Client: The target is a phosphopantetheine-binding protein from Actinomycetes: MDDAVLEKVIRRHLKNLPEDQELAPEASLKELGLDSMKAVELLFDLEDELGIALPDNAMTRETFATPASLKQVLLDAAAVS

The starting nanobody, numbered sequentially, is: QVQLQESGGGLVQTGGSLRLSCKASGRDLSDVVMAWSRQAPGKQREFVASIHWSSGTAYYSGSVKGRFTVSRDNAKETVYLQMNDLKPEDSAVYYCAAFVFDDDDDSNKLYIYWGRGTQVTVSS

Backbone model:
């Protein structure tokens, strides 16, 4: 998975991250402006751009907490495919 | 914990209409985004529509915009997908999903729940 593509997609949905500021892997996406509608849009954009689907089961509470947690879920989904 | 139960699927002719229902139970739905997605055999799961529970703001994929309407009834804890002008390419298993944003205590968490799906078949 291309980390640059993942970061680009995530940044499109953040309201509170200046374009010249680094997106830290452990940063709180909620604090960076990822509201509920944006999170859902982000999920579907990721599925479209990466060609993978998140697991069908209920996700744990951590999927959209940080860039790192989201990346891990996507890596797990890609490995199954 | 949220449980989702879809209903309303079935067989319909091209040009026809169906209304899907998704009953959501188990927790306060004050900050939830409900979504419909679908998956046809041999194809990737596809976003259809979403609705923010509290505000009623809705968003649609390009393939269904103008033909489908998502709505909710807060009192019944139910989301609907009204599907009009159905086409054979709309045939799929339709899944309801709930994206629950937990604002209790200091938690910054999102829970994602999926329903079991309901089959929609549009005959030509």
């Amino acid at each position: 998975m291309d980390d640059a593509v993942l970061e680009k997609v995530i940044r499109r949905h953040l309201k509170n991250l200046p374009e010249d500021q680094e997106l830290a892997p452990e940063a709180s996406l909620k604090e960076l402006g990822l509201d509920s509608m944006k999170a859902v849009e982000l999920l579907f954009d990721l599925e479209d751009e990466l060609g993978i689907a998140l697991p069908d089961n209920a996700m744990t509470r951590e999927t959209f907490a940080t860039p790192a947690s989201l990346k891990q879920v996507l890596l797990d989904a890609a490995a199954v495919s | 914990q949220v449980q989702l139960q879809e209903s309303g699927g079935g067989l319909v002719q091209t040009g026809g209409s169906l209304r899907l229902s998704c009953k959501a139970s188990g927790r306060d739905l004050s900050d939830v985004v409900m979504a419909w997605s679908r998956q046809a055999p041999g194809k990737q799961r596809e976003f259809v529509a979403s609705i923010h529970w509290s505000s009623g703001t809705a968003y649609y994929s390009g393939s269904v915009k103008g033909r489908f309407t998502v709505s909710r009834d807060n009192a019944k804890e139910t989301v609907y997908l009204q599907m009009n002008d159905l086409k054979p390419e709309d045939s799929a298993v339709y899944y309801c999903a709930a994206f629950v944003f937990d604002d209790d205590d200091d938690s910054n968490k999102l829970y994602i729940y999926w329903g079991r799906g309901t089959q929609v078949t549009v005959s030509s």

All structures and binding effects here are computed predictions, not measurements.

In the model, does S to T at position 107 tighten or loosen the complex?

Consultant: Neither; the modelled complex is about as tight. Neither residue keeps steady contact with the target from this CDR3 position.

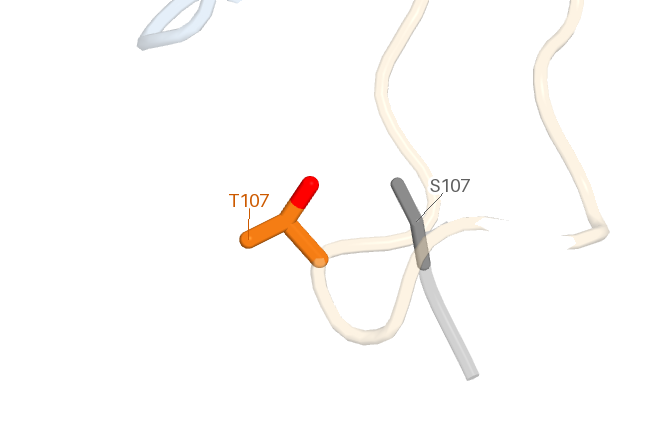
S to T at position 107, with no target residue near enough to draw; close-ups show old side chains gray, new ones orange and target residues blue. Here and below, any dashes link polar atoms that lie close in one sampled model; the text follows the consensus of the predictions, so the two can differ.

Client: Does a candidate with D to E at position 31, F to Q at 99 and D to N at 103 bind less or more avidly?

Consultant: Less avidly, the model predicts, with no reliable pose. Binder D31 originally hydrogen-bonds to target S36, D103 pairs with target K30, and F99 lies against target V40, L43 and F44. Polar glutamine may suit that hydrophobic patch poorly, but no replacement is isolated.

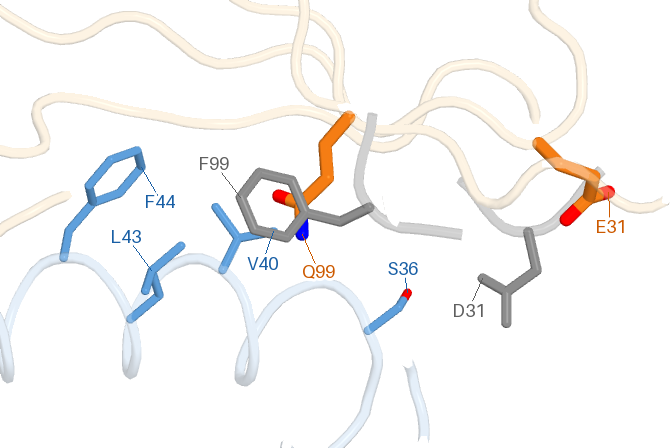
F to Q at position 99 and D to E at 31, with target S36, V40, L43 and F44.

Client: Can I order F to W at position 101 without losing binding?

Consultant: Yes, predicted binding holds steady. The larger ring keeps target S36 and A39, adds a hydrogen bond to the S36 backbone and reaches R61 and F64. Binder V33 loses target S36 and binder F99 loses target L43, perhaps cancelling the gains.

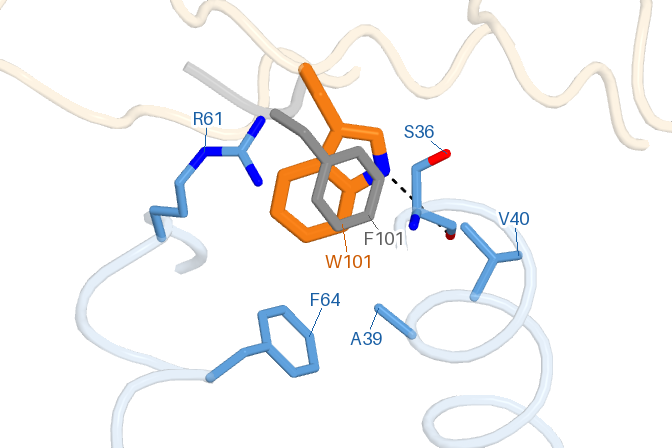
F to W at position 101, with target S36, A39, V40, R61 and F64.

Client: Will Y to G at position 111 let the binder engage more strongly?

Consultant: No, less strongly in the prediction, and the pose becomes uncertain. Glycine removes a ring resting on target R61 and may make CDR3 floppier.

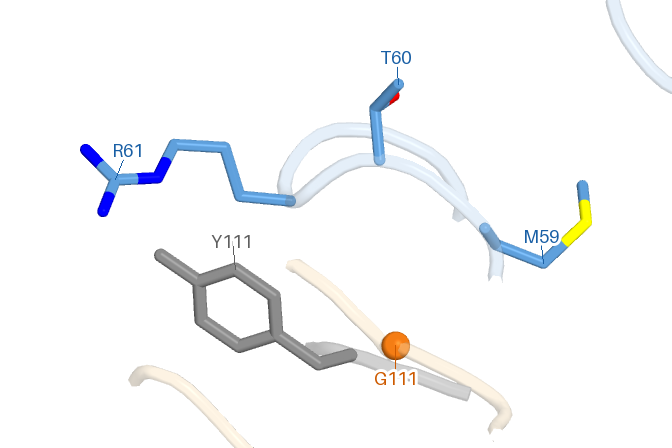
Y to G at position 111, with target M59, T60 and R61.

Client: Is binding enhanced by V to I at position 33, N to G at 108 and L to I at 110?

Consultant: No, predicted binding is essentially unaltered, though the pose shifts. Binder position 108 trades target S28 and K30 for a backbone hydrogen bond with R61, and 110 trades target F64 for packing and backbone pairing with M59. Binder positions 31 and 33 both lose target S36.

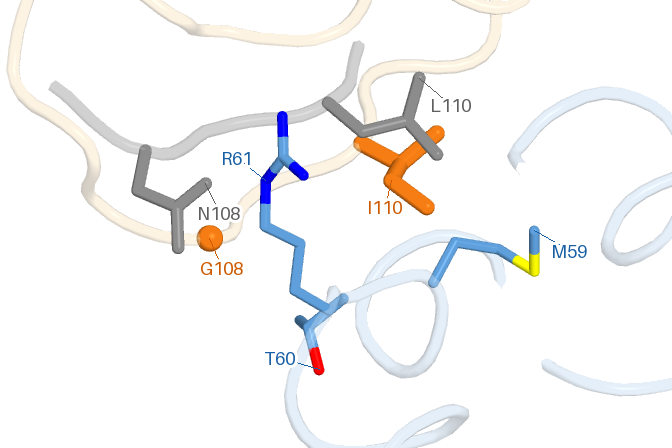
L to I at position 110 and N to G at 108, with target M59, T60 and R61.

Client: Does D to Q at position 103 tighten or loosen the complex?

Consultant: Neither, in the model. The salt bridge to target K30 gives way to a glancing contact with target R61, so that bridge seems dispensable.

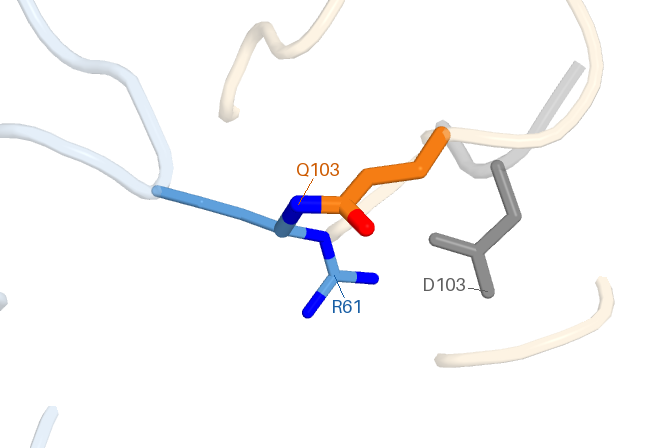
D to Q at position 103, with target R61.

Client: How avidly does a candidate bind with V to I at position 33, L to I at 110 and I to R at 112?

Consultant: About as avidly as the running best, by prediction. Binder position 112, previously just brushing the target, forms a salt bridge with D56, while binder I110 pairs with the target's M59 backbone and contacts T60 and F64. The shifted pose again costs binder positions 31 and 33 their hold on target S36, possibly offsetting this.

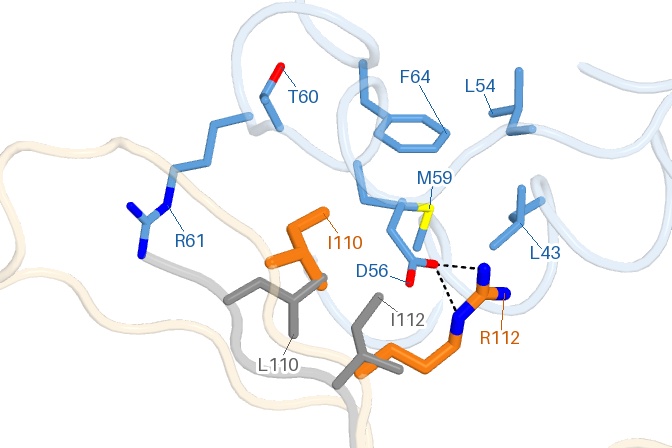
L to I at position 110 and I to R at 112, with target residues including D56, M59, T60 and F64.

Client: Can I safely order Y to R at position 59, L to I at 110 and I to R at 112?

Consultant: Yes, predicted binding improves, and all three carry forward into the running best. In CDR2, tyrosine only grazes target M37; arginine lies against it and forms a salt bridge with target E41, despite the positive K38 nearby. Binder I110 and R112 engage target M59 and D56 as before. The previous candidate shares those two, which points toward the arginine at 59, but it also differs at 33, so the credit is uncertain.

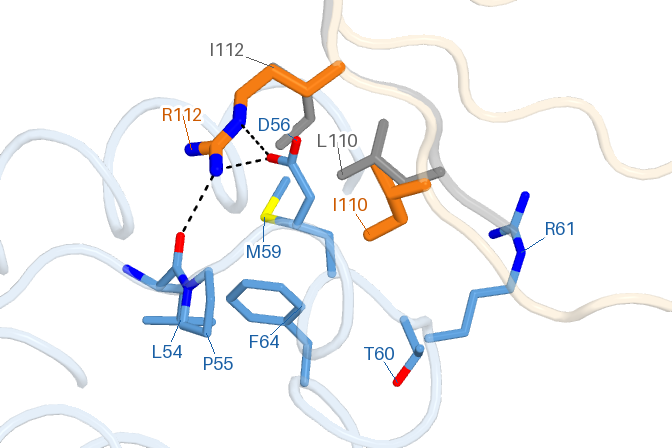
L to I at position 110 and I to R at 112, with target residues including L54, D56, M59, T60 and F64.

Client: Will I to D at position 110 strengthen engagement?

Consultant: No, modelled binding weakens, without a dependable pose. Isoleucine nestles against target M59, T60 and F64, a largely nonpolar surface where burying a charge is probably costly.

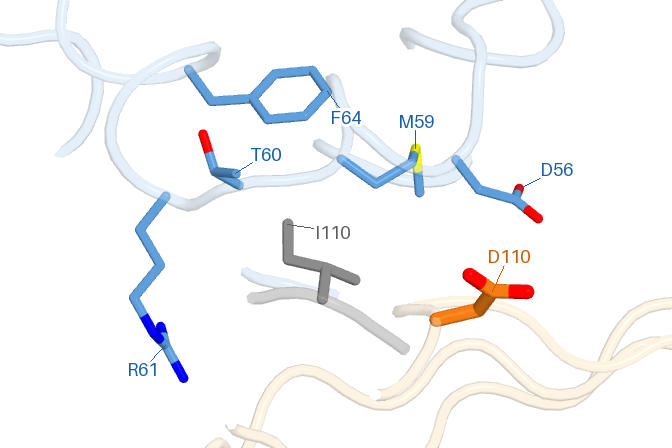
I to D at position 110, with target D56, M59, T60, R61 and F64.

Client: Is binding enhanced by A to L at position 35, R to Y at 59 and I to R at 110?

Consultant: No, it is predicted to be greatly diminished, and no convincing pose emerges. Leucine may crowd target F44 where alanine fits, tyrosine forfeits the bridge to target E41, and 110 again becomes charged. Their shares cannot be separated.

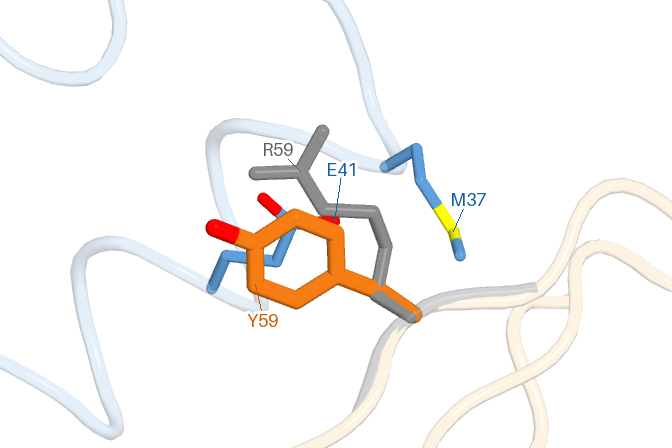
R to Y at position 59, with target M37 and E41.

Client: Does R to H at position 112 tighten or loosen the complex?

Consultant: It tightens the modelled complex greatly and joins the running best. Histidine keeps contact with target M59, gives up a hydrogen bond to the L54 backbone, and meets D56 with a hydrogen bond instead of a salt bridge. Binder S37 also gains contact with target F44. The compact ring may seat better, though contacts alone hardly explain so large a gain.

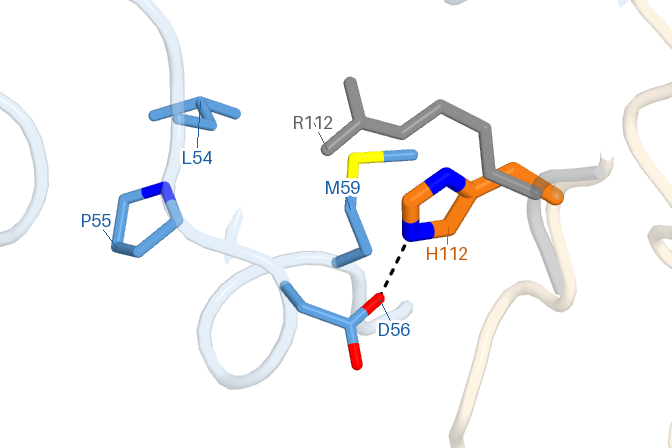
R to H at position 112, with target L54, P55, D56 and M59.

Client: With F to N at position 99, D to N at 103 and I to P at 110, is binding less or more avid?

Consultant: Far less avid, the model says, with no trustworthy pose. Binder D103 only skims target R61, so the others are likelier causes. Asparagine removes the ring lying against target V40, L43, F44 and M59, and proline lacks the amide hydrogen that backbone pairing with target M59 may need.

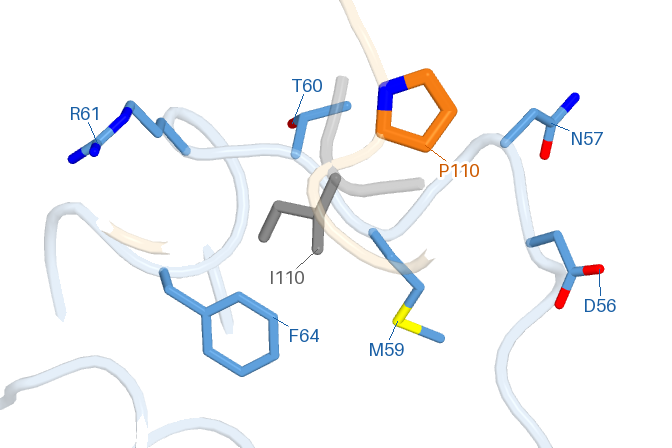
I to P at position 110, with target residues including M59, T60, R61 and F64.

Client: Can I order D to M at position 102, N to V at 108 and K to R at 109 without losing binding?

Consultant: No, predicted binding drops sharply. Binder positions 102 and 109 have little target contact before or after. V108 still touches target R61, but binder positions 108 and 101 both lose hydrogen bonds to it. The loop may be distorted, though no single replacement can be blamed.

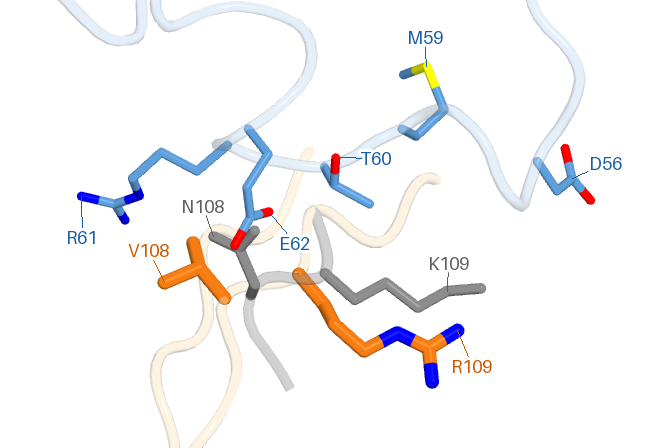
N to V at position 108 and K to R at 109, with target residues including M59, T60 and R61.

Client: On the current running best, will F to W at position 101 strengthen engagement?

Consultant: No, this time it is predicted to be far weaker. Tryptophan loses target A39 and V40 and the backbone hydrogen bond to R61, while binder S37, F47 and F99 lose target F44, E41 and L43, respectively. Bulk tolerated earlier seems to pry this interface apart.

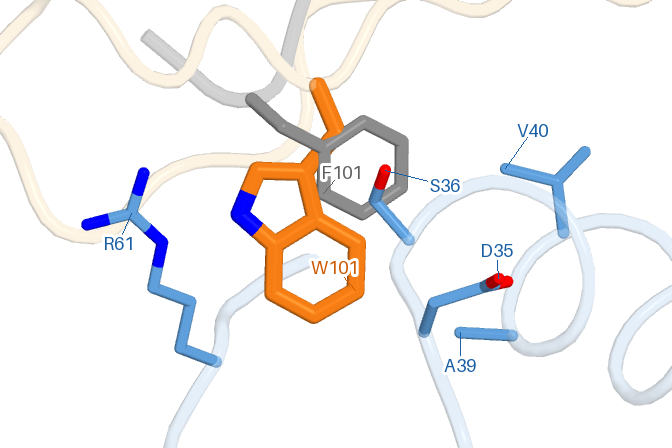
F to W at position 101, with target residues including S36, A39, V40 and R61.

Client: Is binding enhanced by N to G at position 108 alone?

Consultant: No, it is essentially unaltered in the model. Glycine loses the packing against target R61 but keeps the backbone hydrogen bond, suggesting the backbone matters more here.

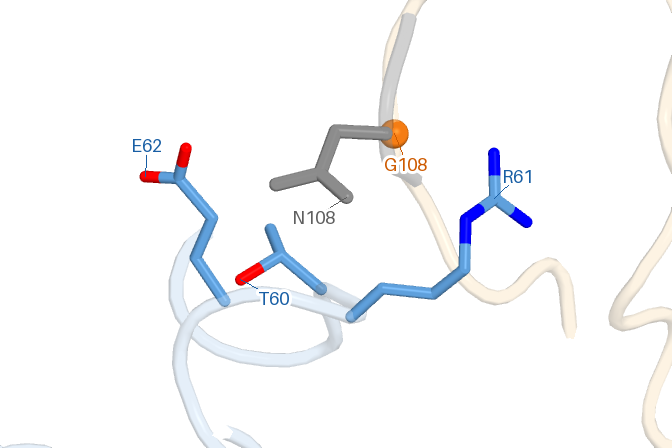
N to G at position 108, with target T60, R61 and E62.

Client: Does V to I at position 33 alone tighten or loosen the complex?

Consultant: It tightens the predicted complex and is kept. Isoleucine touches the same target S36, M37 and V40, perhaps filling the space better; earlier, in combinations with no net gain, it misses S36. Binder T57 gains target M37, while binder R45 loses its bridge to target E47.

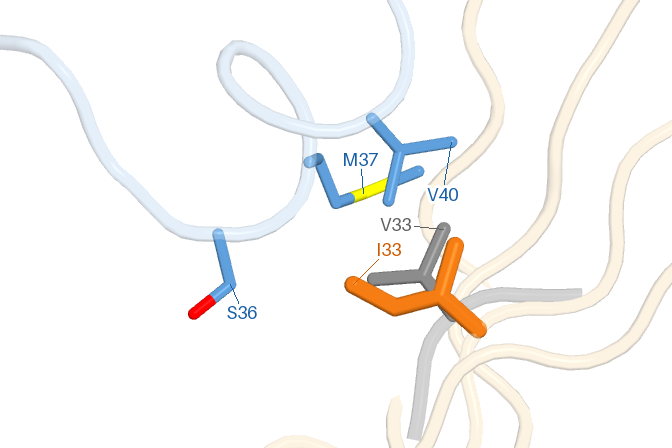
V to I at position 33, with target S36, M37 and V40.

Client: Which design is best overall?

Consultant: This one, predicted to bind far better than the start: QVQLQESGGGLVQTGGSLRLSCKASGRDLSDVIMAWSRQAPGKQREFVASIHWSSGTARYSGSVKGRFTVSRDNAKETVYLQMNDLKPEDSAVYYCAAFVFDDDDDSNKIYHYWGRGTQVTVSS

It carries V to I at position 33, Y to R at 59, L to I at 110 and I to H at 112.

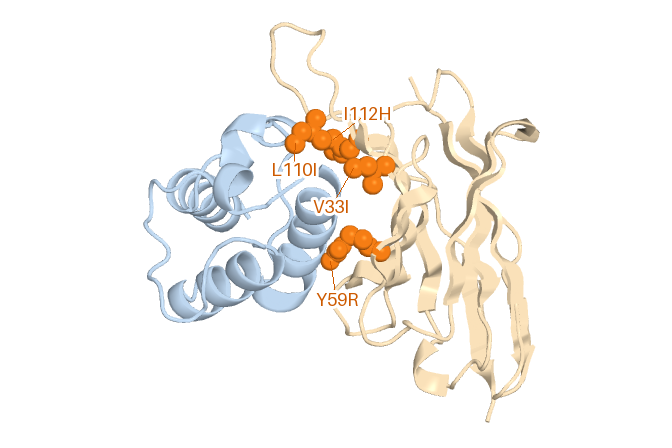
The final complex, target pale blue and binder pale orange, with side chains differing from the start as orange spheres.

Client: What does this target want from a binder?

Consultant: The predictions favor nonpolar cover for the target's helical face from S36 to F44: binder I33 and phenylalanines at 99 and 101, with A35 and F47 against target F44. They favor binder R59 opposite target E41, and compact H112 beside target D56. Along target M59 to R61, they favor backbone pairing from binder 108 and 110, a hydrophobic side chain at 110 and retaining Y111.

Avoid charge at binder 110, glycine at 111 and, in the improved interface, tryptophan at 101. Polar residues at 99, leucine at 35 and proline at 110 look risky too, though they appear only in combinations.